The surface this binder covers is mostly helical, a stretch of phenylalanines, leucines and other nonpolar side chains interspersed with arginines and small polar residues. It belongs to an HTH marR-type domain-containing protein from Eubacteriales.

The target sequence: MEQPNIFMSYLRVTQHMSQQFRSHFGRLDLTFPQALVLTVLGEDGPVPISALAERTGSANSTVSGIVDRLEKLGLARRQRSETDRRVIYVCATEKYNALRAKAATDVSGYFSSLLSGMSQEDRAMIAAAFQKLDDALLQAGTEQPGP

The starting design, a 67-residue minibinder with two helices: SNAMGIILFVQILGDQLKKIRKVAERIQELERRGEEDSPEYRRARREFDRLFRQHARDQEQFLRILQ

Predicted starting complex, target first:
Amino acid sequence: MEQPNIFMSYLRVTQHMSQQFRSHFGRLDLTFPQALVLTVLGEDGPVPISALAERTGSANSTVSGIVDRLEKLGLARRQRSETDRRVIYVCATEKYNALRAKAATDVSGYFSSLLSGMSQEDRAMIAAAFQKLDDALLQAGTEQPGP
Amino acid sequence: SNAMGIILFVQILGDQLKKIRKVAERIQELERRGEEDSPEYRRARREFDRLFRQHARDQEQFLRILQ
Repeated sequence: MEQPNIFMSYLRVTQHMSQQFRSHFGRLDLTFPQALVLTVLGEDGPVPISALAERTGSANSTVSGIVDRLEKLGLARRQRSETDRRVIYVCATEKYNALRAKAATDVSGYFSSLLSGMSQEDRAMIAAAFQKLDDALLQAGTEQPGP
Repeated sequence: SNAMGIILFVQILGDQLKKIRKVAERIQELERRGEEDSPEYRRARREFDRLFRQHARDQEQFLRILQ
């Protein structure tokens, strides 16, 4: 505790960022697997359960349980393929798509406004410090970096 | 551009890091008190490792999805 602890500072900064995002955008009370599936649906549109399993690195039964939960929350729904009735597609609902549309208009502007009181000098200092930290961590992780 | 995904993951990963921070603070307190041999310290170290591994896995998956 008598000298700067970069790791603890990183944890504090990430906590504060998360708190700011929750305050501004609201909390959805989703687990990580639920959010991961929703993110895939937002990027790819309707997809079979097997594709969700592949993209998320999860078993089909695990994904099926996640989709059950998302259906109860009104954020996703199942539909059966018209061409192969054994195939179950999962789609984002209107409710989730409305949330996605609102987020798309808000995130860039919000982050800029969140830091708008920071001087150019302070921004440059922080950017340089993060660059130095990233370089140091990359070097340590490779141990024998090859050009 | 998956702005909603970014919002979700910032909050969820941040919650995980908050839990890790609390356990890290507890470990540091036990070290200041010289209690590194205690069962409480061993439990806190195991909890830290478990939470950090979960966070690392989740962060990797998040970045992969957003590629």

Every structure here is computed, and every verdict on binding is a prediction, not a measurement. Each variant builds on the best design so far, and its substitutions are dropped unless noted.

## Variant 1: positions 7, 28 and 61

This variant combines p.Ile7Gly, p.Gln28Val and p.Gln61Tyr. Binder Ile7 rests against target Phe21, Phe25, Ala103 and Val107. Binder Gln28 grazes target Asn5 and Met8, while Gln61 meets target Phe32, Leu36 and the Thr56 backbone.

Its predicted binding is judged far worse than that of the best design so far. No reliable bound arrangement emerges, though glycine plausibly removes packing and loosens the first helix.

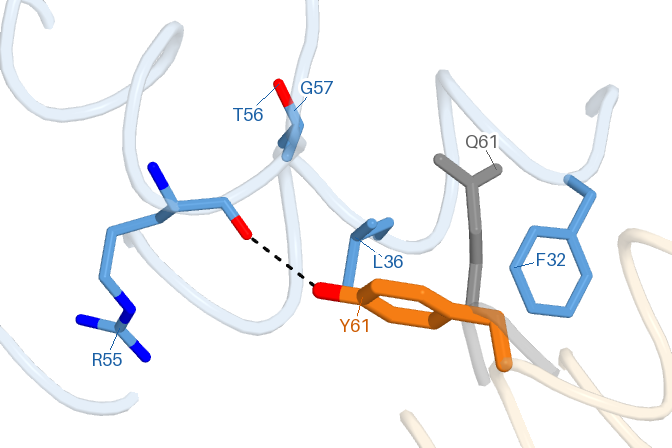
The p.Gln61Tyr substitution near target Phe32, Leu36 and Thr56, with the old side chain gray, the new one orange and target residues blue. Only one of the repeated predictions is pictured each time, with dashes for its possible hydrogen bonds; some don't hold up in repeat predictions, and the text doesn't count them.

## Variant 2: positions 8 and 11

Next come p.Leu8Tyr and p.Gln11Tyr. Binder Leu8 touches target Leu28, Leu30 and Ala35, and Gln11 lies against target Arg22 while hydrogen-bonding to the Gly26 backbone.

With both included, the binder is expected to underperform the best design so far. Its placement is uncertain, so crowding by the rings is only a guess.

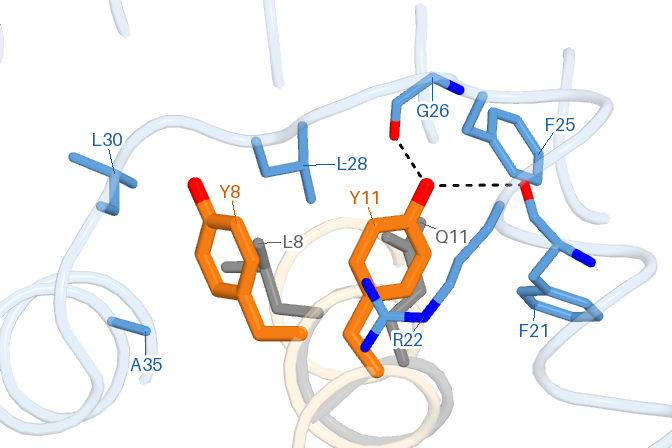
Substitutions p.Leu8Tyr and p.Gln11Tyr near target Arg22, Leu28, Leu30 and Ala35.

## Variant 3: positions 11 and 61

Here p.Gln11Ile and p.Gln61Leu replace the glutamines that hydrogen-bond to the target backbone at Gly26 and Thr56.

Predicted affinity comes out ahead, and both are kept. Binder Ile11 settles against target Phe21 and Arg22, and Leu61 against target Phe32 and Leu36. Nonpolar packing beside these rings may outweigh the lost bonds, though neither substitution is tested alone.

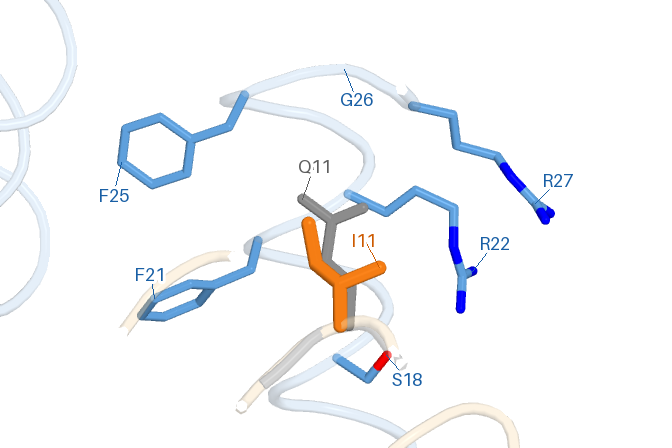
Substitution p.Gln11Ile near target Phe21, Arg22 and Gly26.

## Variant 4: positions 7, 15 and 52

The substitutions are p.Ile7Val, p.Asp15Gly and p.Phe52Trp. Binder Ile7 occupies the patch around target Phe21 and Phe25, Asp15 forms a salt bridge with target Arg22, and Phe52 touches target Phe7.

The computed effect on binding is favorable, and all three carry forward. Valine retains both phenylalanines, tryptophan stays on target Phe7, and glycine only brushes the target. Binder Gly14 gains a backbone hydrogen bond to target Gln15, suggesting that smaller side chains let the helix sit closer.

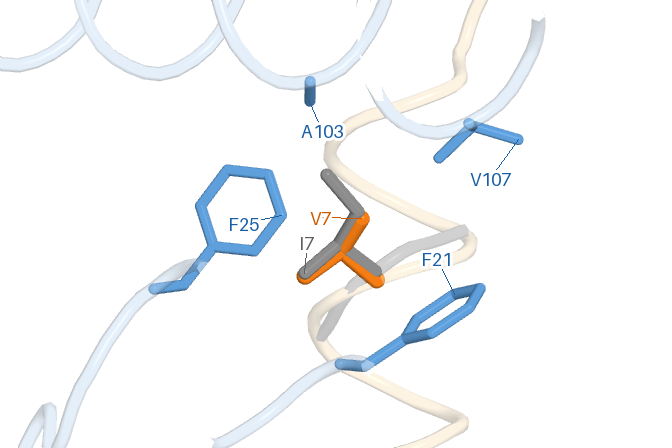
Substitution p.Ile7Val near target Phe21, Phe25, Ala103 and Val107.

## Variant 5: positions 4 and 63

This variant pairs p.Met4Leu with p.Leu63Val. Binder Met4 lies among target Tyr96, Leu99, Arg100 and Ala103, while binder Leu63 makes no lasting contact.

Modelled binding is judged worse. Leucine keeps methionine's partners, so those contacts do not explain the result, although the binder's Gly14 backbone bond disappears.

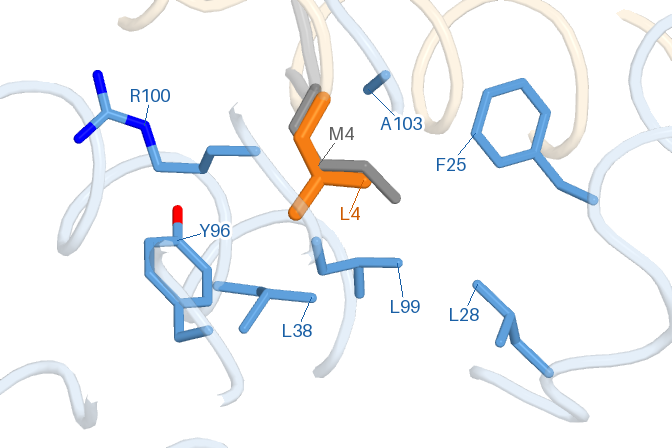
Substitution p.Met4Leu near target Tyr96, Leu99, Arg100 and Ala103.

## Variant 6: positions 12 and 25

With p.Ile12Leu and p.Glu25Tyr, the binder changes an isoleucine resting on target Leu30 and Phe32 and a glutamate skimming target Met8.

As long as these are present, it is predicted to bind less well. Tyrosine now lies against target Met8, but leucine touches its neighbors only lightly. Isoleucine's branching may fit this spot more snugly.

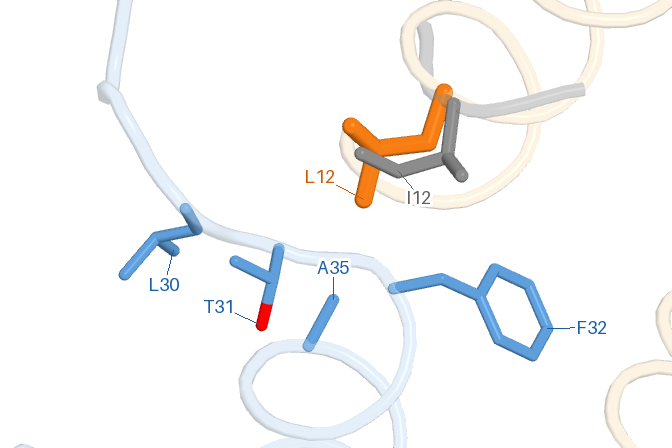
Substitution p.Ile12Leu near target Leu30 and Phe32.

## Variant 7: positions 11 and 65

Next are p.Ile11Arg and p.Ile65Val. Binder Ile11 contacts target Phe21 and Arg22, and Ile65 contacts target Leu36, Thr39 and Val40.

Computed affinity falls behind the best design so far. Valine loses target Val40 but gains a backbone hydrogen bond to target Arg55. The new arginine leaves target Phe21 and sits near target Arg22, where like charges probably repel.

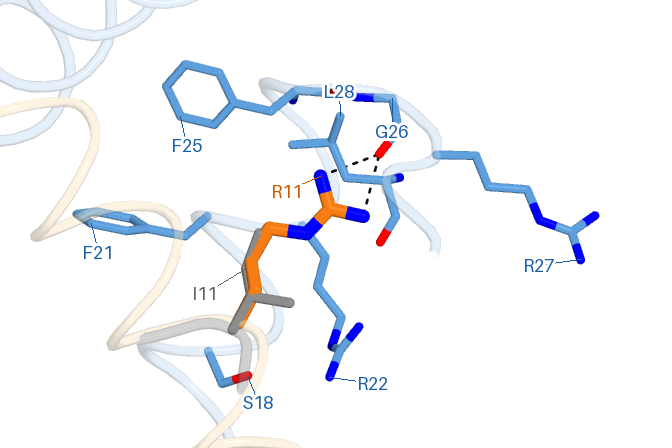
Substitution p.Ile11Arg near target Phe21, Arg22 and Gly26.

## Variant 8: positions 2 and 14

Here p.Asn2Thr alters a loop residue hydrogen-bonded to target Glu43, and p.Gly14Gln alters the glycine whose backbone bonds to target Gln15.

The predicted effect is strongly unfavorable. Both bonds vanish, glutamine presses against target Ser18, and binder Lys18 loses target Gln15. A side chain at position 14 may hold the helix away.

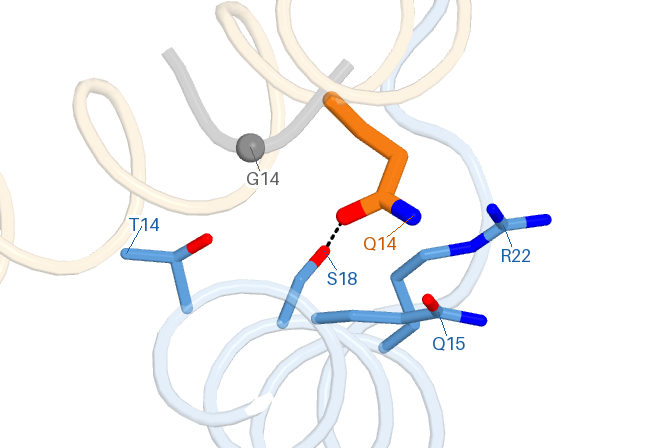
Substitution p.Gly14Gln near target Gln15 and Ser18.

## Variant 9: positions 8 and 12

The pair is p.Leu8Gln and p.Ile12Met. Binder Leu8 currently touches target Ala35 and Leu38, and Ile12 touches target Leu30 and Phe32.

Binding is predicted to be far worse. Glutamine shifts to target Leu30, while methionine adds target Thr31 and Ala35. Placing a polar amide in this greasy patch is a likely cost.

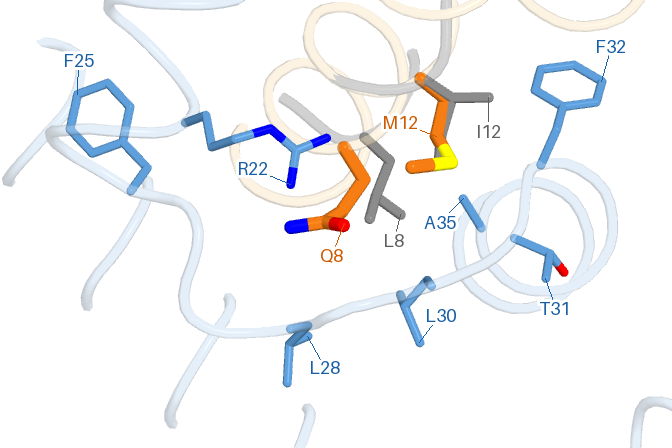
Substitutions p.Leu8Gln and p.Ile12Met near target Leu30, Phe32 and Ala35.

## Variant 10: positions 4, 11 and 61

This variant joins p.Met4Leu, p.Ile11Arg and p.Leu61Gln. The outgoing residues pack around target Tyr96, Phe21 and Phe32, respectively.

Carrying all three, the binder is expected to underperform by a wide margin. Leucine misses target Leu99, while arginine and glutamine hydrogen-bond to the target backbone at Gly26 and Thr56. These bonds seem a poor exchange for nonpolar side chains.

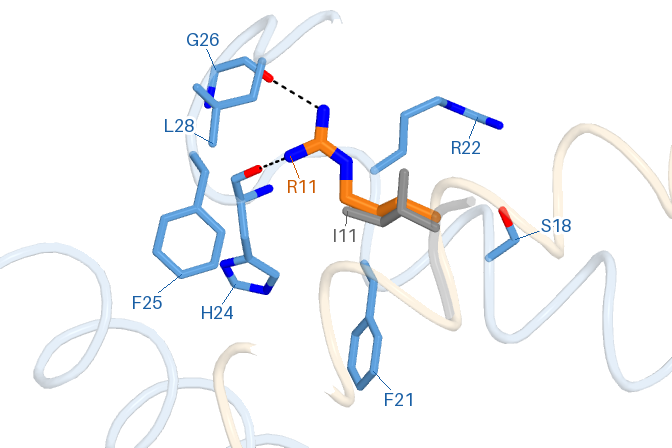
Substitution p.Ile11Arg beside target Phe21, Arg22 and Gly26.

## Variant 11: positions 3 and 65

Now p.Ala3Pro accompanies p.Ile65Val. Binder Ala3 faces target Ala103, Ala104 and Val107, and Ile65 faces target Leu36, Thr39 and Val40.

Modelled affinity comes out ahead, so both stay. Each keeps its partners, valine adds a backbone bond to target Arg55, and binder Ile6 reaches target Phe21. Proline may steady the start of the helix. Since valine also appears in variant 7, arginine looks the likelier problem there.

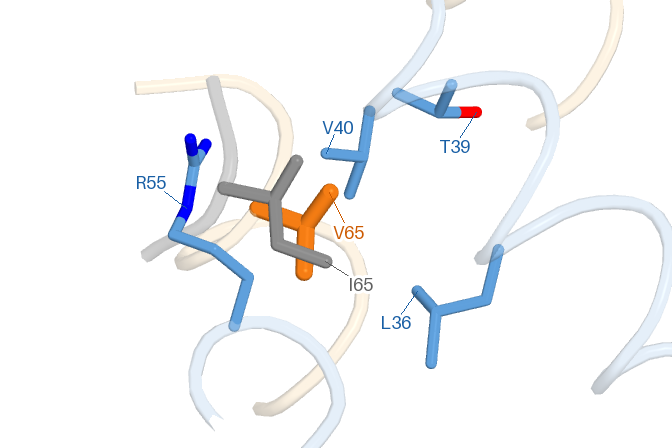
Substitution p.Ile65Val near target Leu36, Thr39, Val40 and Arg55.

## Variant 12: positions 8, 10 and 49

The substitutions are p.Leu8Ile, p.Val10Arg and p.Asp49Tyr. Binder Leu8 touches target Ala35, Val10 nestles against target Met17, Ser18 and Phe21, and binder Asp49 has no consistent partner.

The computed effect is heavily unfavorable. Isoleucine adds target Leu28, arginine hydrogen-bonds to target Thr14 and Ser18, and tyrosine stays unengaged. Binder Leu17 loses target Tyr10 and Leu11, suggesting that arginine's bulk displaces the helix.

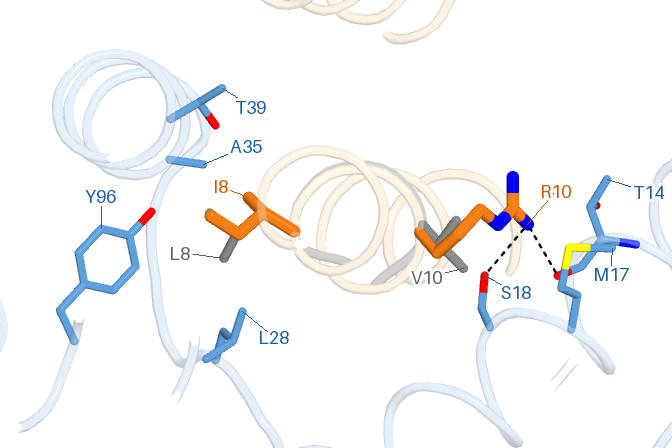
Substitutions p.Val10Arg and p.Leu8Ile near target Met17, Ser18, Leu28 and Ala35.

## Variant 13: positions 11 and 15

With p.Ile11Asp and p.Gly15Glu, acids replace the isoleucine on target Phe21 and Arg22 and the glycine grazing that arginine.

Predicted binding is judged worse. Both acids form salt bridges with target Arg22, but position 11 loses target Phe21. Charge pairing apparently cannot repay the lost packing.

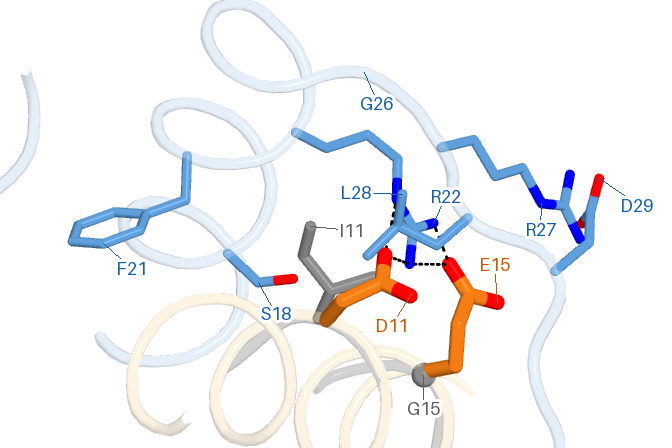
Substitutions p.Ile11Asp and p.Gly15Glu near target Phe21 and Arg22.

## Variant 14: positions 10 and 24

Here p.Val10Ile enlarges the residue on target Met17, Ser18 and Phe21, and p.Ala24Leu enlarges one on target Met8.

With these included, predicted binding closely tracks the best design so far, which stays unchanged. Isoleucine keeps the same neighbors and leucine adds target Phe7, but losses elsewhere, including binder Ile6 on target Phe21, may offset that.

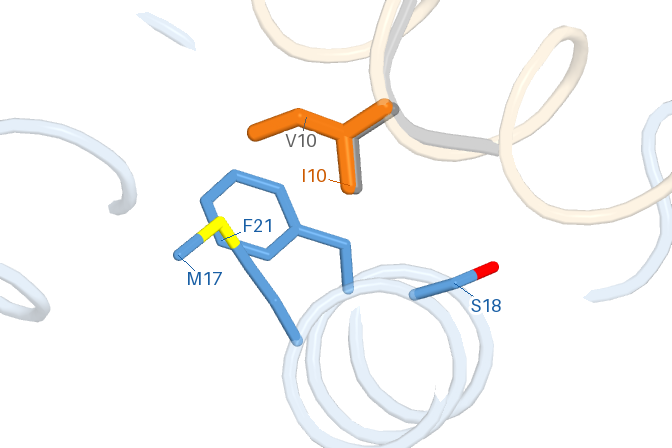
Substitution p.Val10Ile near target Met17, Ser18 and Phe21.

## Variant 15: positions 11 and 18

This variant carries p.Ile11Trp and p.Lys18Ser. Binder Ile11 sits on target Phe21 and Arg22, and Lys18 on target Gln15.

Expected affinity comes out behind. Tryptophan keeps target Arg22 but trades Phe21 for target Arg27 and Leu28, and serine makes no steady contact. The ring may be too large for isoleucine's niche.

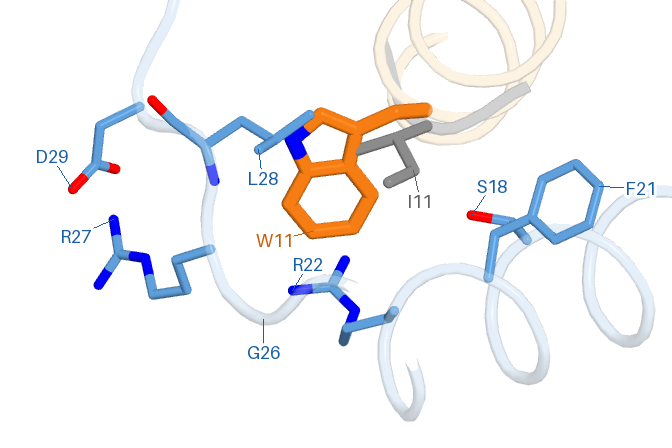
Substitution p.Ile11Trp near target Phe21, Arg22, Arg27 and Leu28.

## Variant 16: positions 11 and 14

Here p.Ile11Met replaces the same isoleucine on target Phe21 and Arg22, and p.Gly14Tyr replaces the glycine bonded to target Gln15.

The modelled effect on binding is unfavorable. Methionine adds target Leu28, and tyrosine spreads over target Leu11, Thr14, Gln15 and Ser18. Binder Ile12, Leu13 and Leu17 all lose contacts, again suggesting that bulk at position 14 disturbs the helix's seating.

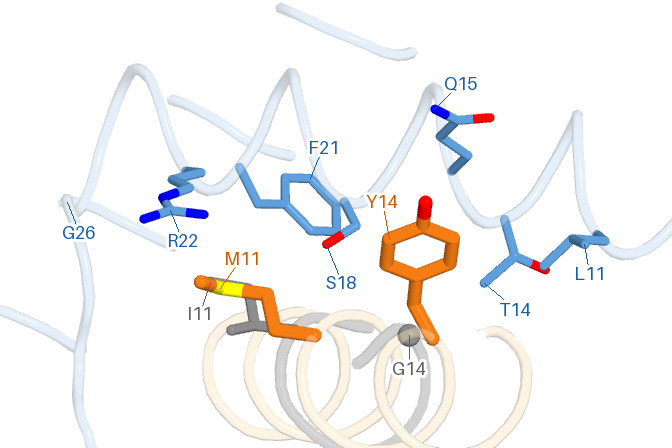
Substitutions p.Ile11Met and p.Gly14Tyr near target Gln15, Ser18, Phe21 and Arg22.

## What the target wants

The overall best is variant 11, with a confidently modelled interface and predicted binding far better than the start. It carries p.Ala3Pro, p.Ile7Val, p.Gln11Ile, p.Asp15Gly, p.Phe52Trp, p.Gln61Leu and p.Ile65Val.

Its sequence: SNPMGIVLFVIILGGQLKKIRKVAERIQELERRGEEDSPEYRRARREFDRLWRQHARDQELFLRVLQ

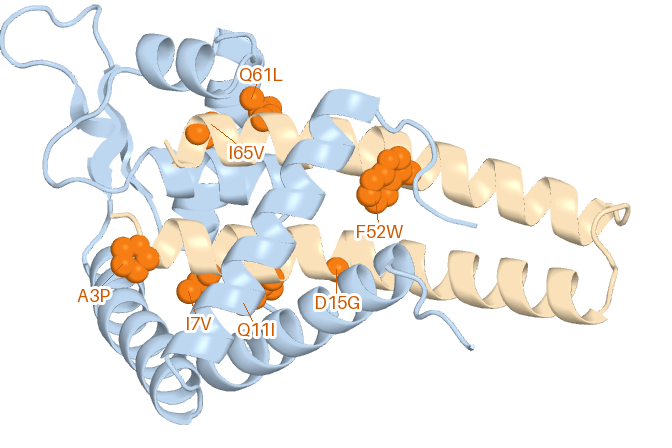
The whole final complex, target pale blue and binder pale orange, with side chains that differ from the start as orange spheres.

The predictions favor closely fitting nonpolar side chains. On the binder's first helix, that means Pro3 and Met4 around target Ala103; Val7, Ile11 and valine or isoleucine at 10 around target Phe21; and Leu8 and Ile12 by target Ala35 and Phe32. Glycines at 14 and 15 appear to allow a close approach. On the second helix, aromatic Trp52 meets target Phe7, while aliphatic Leu61 and Val65 cover target Leu36.

The predictions disfavor variants with glycine at binder position 7, polar or charged residues at 8, 10 or 11, large rings at 8 or 11, or bulk at 14. Because substitutions come in groups, each preference is an inference, but added hydrogen bonds and salt bridges repeatedly fail to make up for disturbed packing in these models.